Editing a nanobody against a Clostridium HNH endonuclease

The target is an HNH endonuclease from Clostridium, a member of a family of nucleic-acid-cutting enzymes, and the sequence here may be just one domain of it. The binder is a 125-residue nanobody. All the structures and binding effects described below come from computation, and none has been measured.

Target sequence: MDKKCIVCGHPYPEEHHVVYRSQQSAMINCPHNKIPLCYEHHRGNKSPHMDRNLDVKYKREFQERLEYLFSIKECYLEGEVQAILMIQKKDVRKIVKTLCVVIMGDDVGYKREDIIKQAMGGRLYG

Starting nanobody: QVQLVESGGGVVQPGRSLRLSCAASGSGFDILLMGWYRQAPGKQRELVASIQSNPDITNYADSVKGRFTISRDNSKNTMYLQMNSLKPEDTAVYYCYAHAVDLGGTTVSRPYKYWGQGTQVTVSS

In silico complex, binder last:
Amino acid sequence: MDKKCIVCGHPYPEEHHVVYRSQQSAMINCPHNKIPLCYEHHRGNKSPHMDRNLDVKYKREFQERLEYLFSIKECYLEGEVQAILMIQKKDVRKIVKTLCVVIMGDDVGYKREDIIKQAMGGRLYG
Amino acid sequence: QVQLVESGGGVVQPGRSLRLSCAASGSGFDILLMGWYRQAPGKQRELVASIQSNPDITNYADSVKGRFTISRDNSKNTMYLQMNSLKPEDTAVYYCYAHAVDLGGTTVSRPYKYWGQGTQVTVSS
């Protein structure tokens, strides 16, 4: 598939990670955490690396995506979190291992707000 | 496999104290929740206390609140039940319980439930 920069439509974009590895390494392989940006819009002066307002905009949009993806239930089993985020078992463990558990019948799970905050690197964007 | 081993049970007089321990052994698991159940003769097994892998979150049966304290050391694989002001009604077999998730493979399995073999606590004059 020919992806294009979401800003200008230029072909051959790079993948920008909205939540950085330094912020939450478990999200690096999450497909929802990647957006296609051309070199100028990924690494140049008009990029999220050089423009904090743009960085925050992309993070808010990703957070809204996560809120939608986790909108059906208030609490999720670890396997459901893995499936929704499309990440490996070791990475979902990293997201949830420090969270308080919630009893869900015969199982234990996690609150959606806590999952989203960890996926965003421990903070929410306004 | 997680193996749970209880210790610290015994016979004590009313008003005295006992401390139960539960050591979890094995590899390839994260313990999500641990706790103690008890079963007196002719009664159903009942929750006594539980503690999460985040140790700030504890739960107690009403019948033991203020007398029993569940805790863990800085290791998430060992927990304790300090039982103060023991009463004859506390006489039961006490079972260690854990919910754990297998870390192996690429797909999250449901958490497994594990039980110890039990330790007898008898409160009698």

Residues are numbered sequentially along each chain, without an antibody numbering scheme. One side of the target site is helical and largely polar, with Glu78, Gly79, Gln82, Lys89 and Arg93. The other is made of loops and strands, where hydrophobic Cys100, Val101, Ile103 and Val108 lie near acidic Asp106 and Asp107. In the starting model, the nanobody's CDR3 loop spans both sides, CDR2 meets target Cys100 and Val101, and CDR1 reaches target Arg93 and Val108.

Problem: What happens when binder Gln52, in CDR2, is changed to Tyr?

Solution: The design ranks worse than the start. Gln52 lies against target Val101 and hydrogen bonds to its backbone, whereas the Tyr variant cannot be placed reliably on the target. A bulky, rigid ring probably cannot put a polar group where the flexible amide sits.

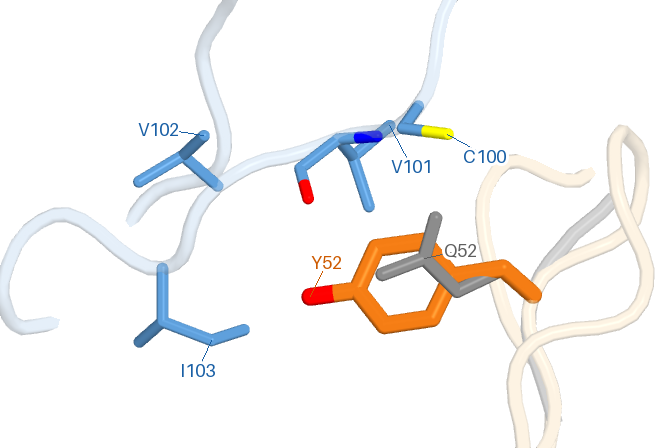
Gln52 to Tyr, laid onto the earlier design's pose near target Cys100, Val101 and Ile103, with the old side chain gray, the new one orange and target residues blue. Each close-up shows one of several predicted models, with close polar atoms joined by dashes; the text goes by what most predictions agree on, which may be fewer bonds.

Problem: How does Asp30 to Asn, in the binder's CDR1, fare?

Solution: It comes out behind in the prediction. Asp30 forms a salt bridge with target Arg93, and with Asn the modelled complex becomes uncertain. Asn has nearly the same shape but is neutral, which suggests that the negative charge matters.

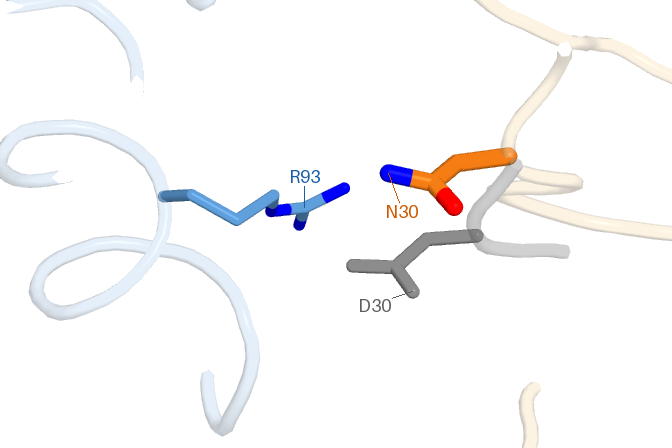
Asp30 to Asn beside target Arg93.

Problem: What comes of making His99 to Tyr, Val108 to Ile and Ser109 to Ala together in the binder's CDR3?

Solution: This design scores above the start and becomes the best design so far, with all three edits carried forward. Binder His99 touches target Val108, and the larger Tyr reaches target Asp107 too. Binder Val108 lies against target Glu78, Gly79, Gln82 and Lys89, but its replacement Ile only grazes the last two. Ala109 takes over much of that role, meeting target Glu78 and Lys89 and making a backbone hydrogen bond to Gln82, where Ser109 merely brushed Lys89.

The loop seems to shift along the helices. Binder Thr106 gains hydrogen bonds to target Lys89, binder Thr107 switches its backbone bond from Lys89 to Gln82, and binder Arg110 loses its salt bridge with target Asp107. No single edit can be credited with the gain.

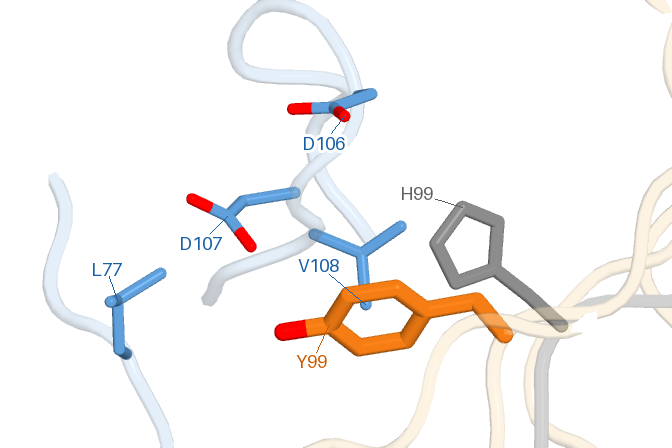
His99 to Tyr with target Leu77, Asp106, Asp107 and Val108.

Problem: What does Gln52 to Asn do in the binder's CDR2?

Solution: It ranks far worse than the best design so far, and the prediction finds no dependable placement. Asn keeps the amide but is one carbon shorter, so it may fall short of the target Val101 backbone. Alongside the Tyr result, this suggests that the position needs a particular reach and shape.

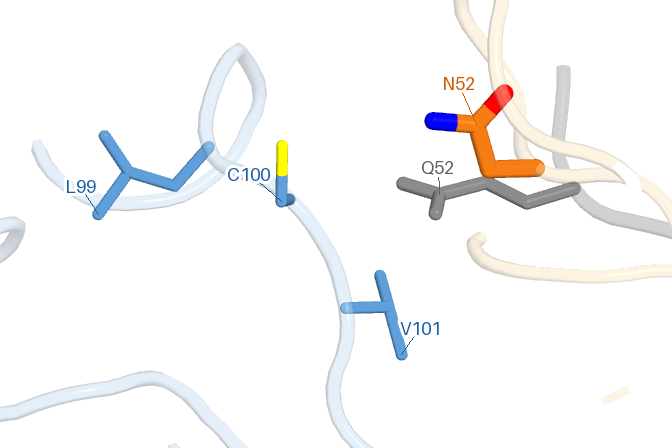
Gln52 to Asn near target Leu99, Cys100 and Val101.

Problem: How does the design respond to Pro111 to Thr, late in the binder's CDR3?

Solution: It comes out ahead in the prediction, and Thr111 joins the best design so far. At this stage Pro111 only skims target Asp107, while Thr settles against target Val108. Its methyl group suits that hydrophobic neighbor, and removing the proline ring may let the backbone adjust. The gain comes despite looser contact between binder Leu32 and target Val108, and between binder Ala109 and target Lys89.

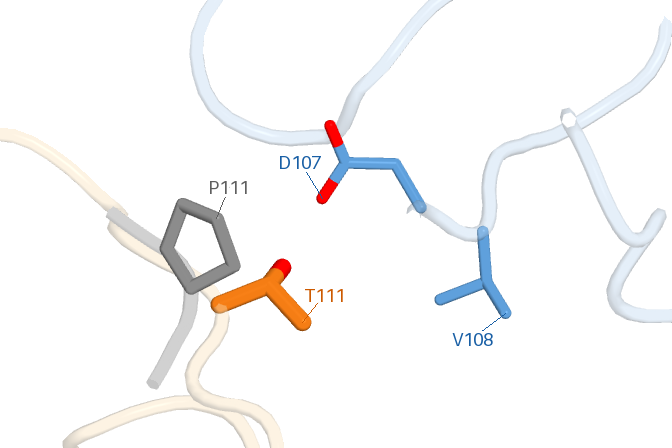
Pro111 to Thr beside target Asp107 and Val108.

Problem: What is the effect of Leu33 to Thr in the binder's CDR1?

Solution: The design scores far below the best design so far. Leu33 rests against target Ile103, and the Thr variant has no trustworthy modelled position. Thr is shorter and branches right next to the backbone, so it may not reach this hydrophobic patch.

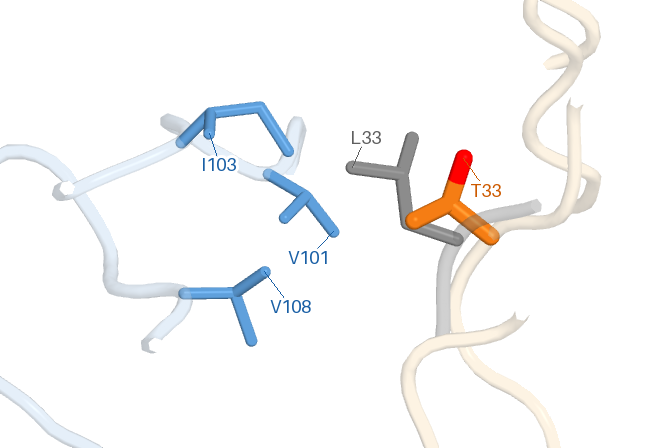
Leu33 to Thr with target Val101, Ile103 and Val108.

Problem: How does Leu103 to Phe, in the binder's CDR3, compare?

Solution: It ranks worse. Leu103 leans on target Arg93, whose long side chain offers a nonpolar stretch beneath its charged tip. Phe loses that contact and only brushes target Lys89. Both residues are hydrophobic, so shape is the likely difference.

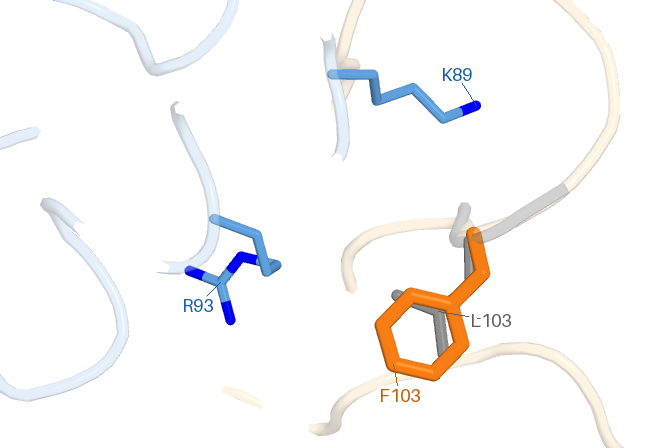
Leu103 to Phe near target Lys89 and Arg93.

Problem: What follows from Lys113 to Arg, at the end of the binder's CDR3?

Solution: The design ranks about level, so Lys stays. By now Lys113 simply lies against target Asp106. Arg keeps that contact and adds a salt bridge to Asp106 and a hydrogen bond to the target Gly105 backbone. The contacts do not explain why these additions bring no predicted gain.

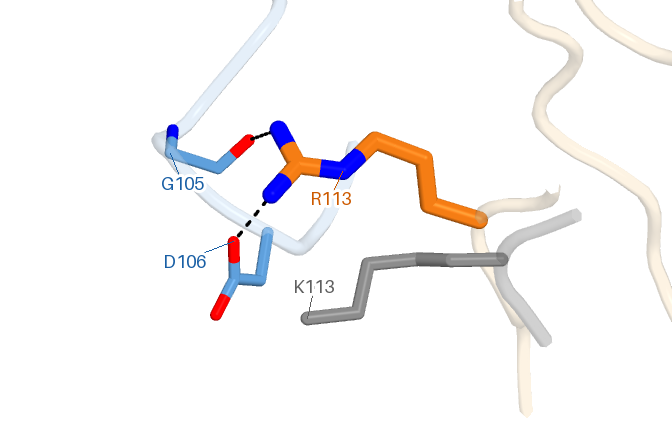
Lys113 to Arg beside target Gly105 and Asp106.

Problem: What does the prediction make of Leu32 to Lys in the binder's CDR1?

Solution: This design falls far behind the best design so far. Leu32 makes only light contact with target Arg93, Val101, Val108 and Tyr110, yet with Lys the complex can no longer be modelled with confidence. A positive charge may be costly among nonpolar side chains and so close to an arginine.

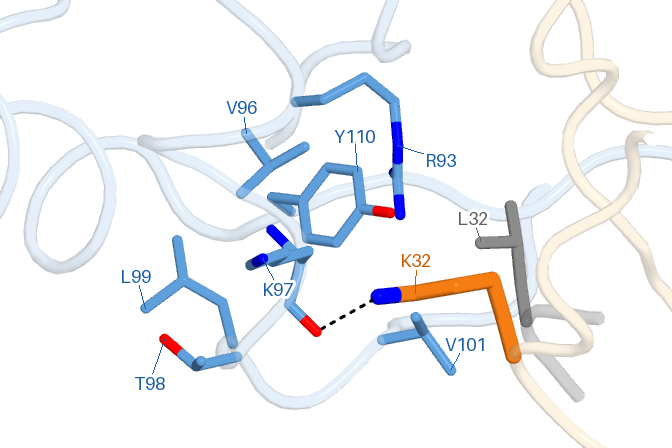
Leu32 to Lys among target residues including Arg93, Lys97, Val101 and Tyr110.

Problem: Where does Leu33 to Gln, in the binder's CDR1, leave the design?

Solution: It scores about the same, and Leu is retained. Gln trades Leu's contact with target Ile103 for one with target Val101. Since polar Gln is tolerated and shorter Thr is not, length or the lack of an early branch seems to count for more here than hydrophobicity.

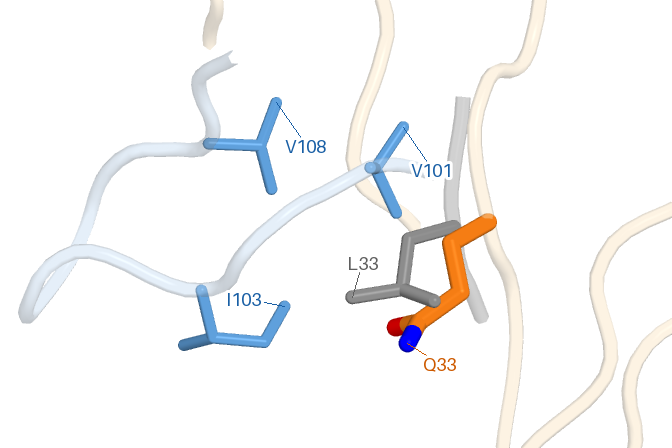
Leu33 to Gln with target Val101, Ile103 and Val108.

Problem: What happens with Ala109 to Arg in the binder's CDR3?

Solution: The design ranks far worse. Ala109 sits against target Glu78 while its backbone bonds to target Gln82, and the Arg variant has no reliable fit. Arg could in principle pair with Glu78, but there is probably too little room where the loop runs so close to the helix. Target Lys89 and Arg93 may also repel it.

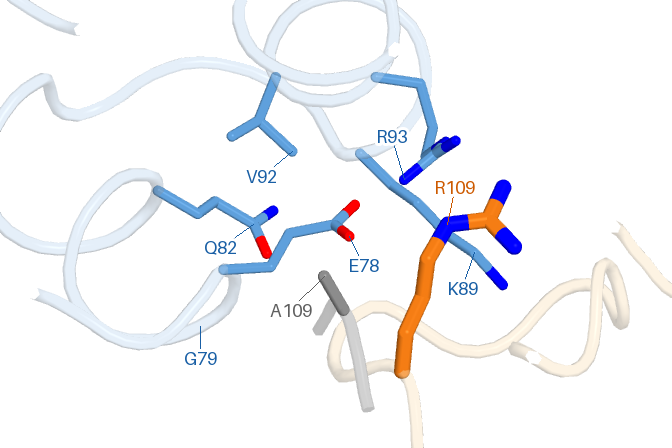
Ala109 to Arg among target Glu78, Gln82, Lys89 and Arg93.

Problem: How do the binder edits Leu33 to Gly in CDR1, and Val101 to Phe and Ala109 to Leu in CDR3, perform together?

Solution: They come out far behind in the prediction, with no credible placement on the target. Gly removes the side chain that meets target Ile103, Phe adds bulk where binder Val101 meets target Arg93, and Leu enlarges the residue facing target Glu78. The results echo earlier hints about reach at position 33 and crowding at 109, but the blame cannot be divided.

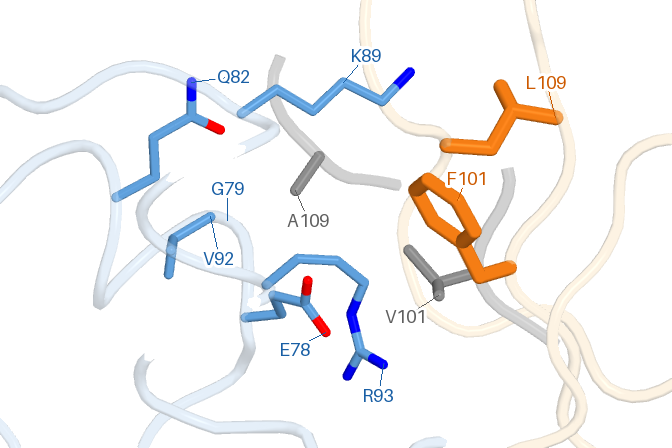
Ala109 to Leu and Val101 to Phe, laid onto the earlier design's pose near target Glu78, Gln82, Lys89 and Arg93.

Problem: What does Thr106 to Leu do in the binder's CDR3?

Solution: The ranking is essentially unchanged, and Thr remains. Both residues hydrogen bond to target Lys89 through their backbone, which probably explains why the side chain makes so little difference.

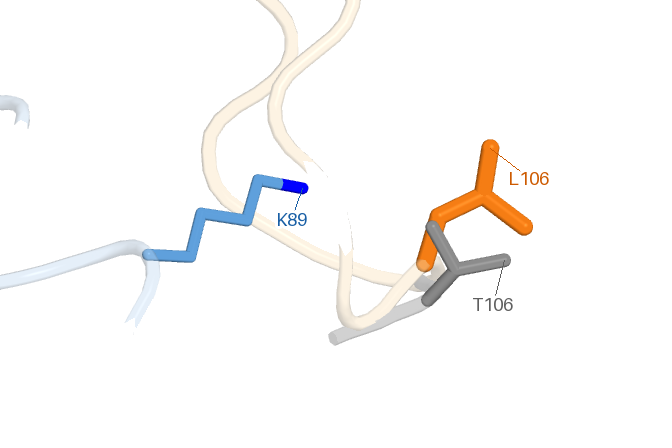
Thr106 to Leu beside target Lys89.

Problem: How does Thr107 to Gly, in the binder's CDR3, turn out?

Solution: It ranks better, and Gly107 is carried into the best design so far. The backbone hydrogen bond to target Gln82 survives, and neighboring binder Ile108 now rests against target Gly79 and Gln82. Glycine allows backbone angles that Thr disfavors, which may let the loop settle onto the helix. Meanwhile, binder Leu33 loses target Ile103, and binder Thr106 loses its backbone bond to target Lys89.

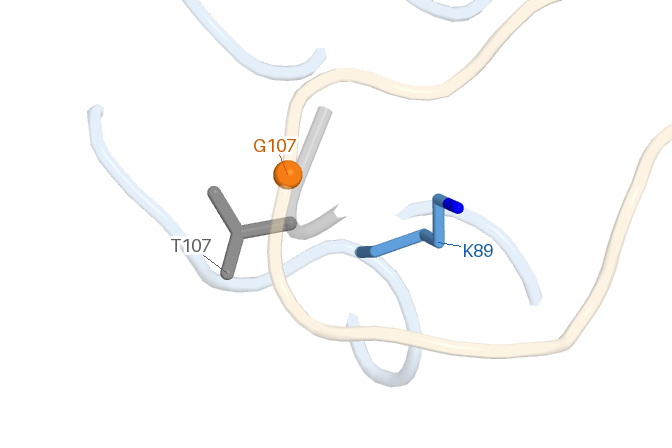
Thr107 to Gly near target Lys89.

Problem: What is the result of Asp30 to Ser in the binder's CDR1?

Solution: The design scores far below the best design so far, and its position on the target is uncertain. Ser cannot form Asp's salt bridge with target Arg93. Both neutral replacements do worse, strengthening the inference that this charge pair helps anchor the binder.

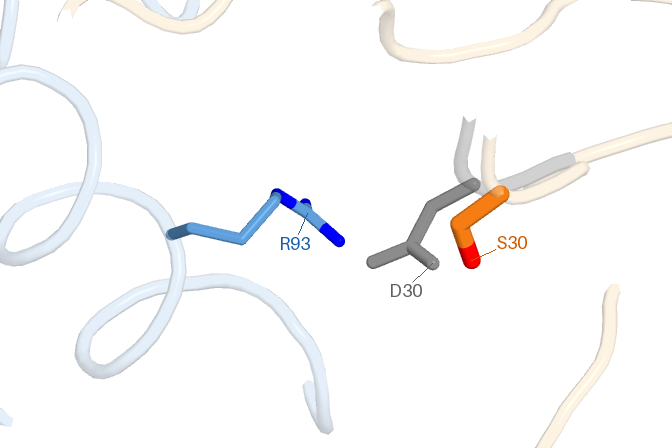
Asp30 to Ser, laid onto the earlier design's pose beside target Arg93.

The best design overall carries His99 to Tyr, Thr107 to Gly, Val108 to Ile, Ser109 to Ala and Pro111 to Thr, all in the binder's CDR3. It ranks far better than the start, although its predicted interface is only moderately confident.

Final nanobody: QVQLVESGGGVVQPGRSLRLSCAASGSGFDILLMGWYRQAPGKQRELVASIQSNPDITNYADSVKGRFTISRDNSKNTMYLQMNSLKPEDTAVYYCYAYAVDLGGTGIARTYKYWGQGTQVTVSS

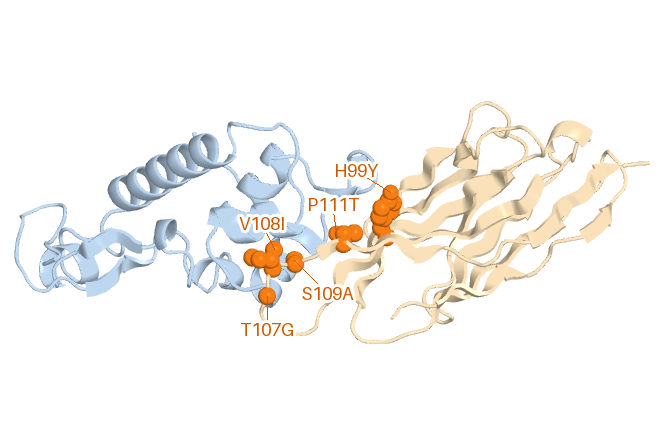
The whole final complex, with the target pale blue, the binder pale orange and side chains that differ from the start as orange spheres.

Around target Arg93, the predictions favor a negative charge at binder position 30, with modest aliphatic residues, Val101 and Leu103, alongside. At target Cys100 and Val101, they favor binder Gln52 reaching the backbone, flanked in the final model by binder Pro55 and Ile57. Binder position 33 seems to need the reach of Leu or Gln, and position 32 does better with Leu than with a positive charge.

Along the helices, the favored CDR3 offers backbone hydrogen bonds to target Gln82 and Lys89, with flexible Gly107, Ile108 against the helix and small Ala109, while binder Asp102 pairs with target Lys89. Binder Tyr99 and Thr111 cover target Val108, and binder positions 106 and 113 tolerate the swaps tried. The predictions argue against neutralizing binder Asp30, resizing Gln52, shortening Leu33, putting Lys at 32, or adding bulk at 103 or 109.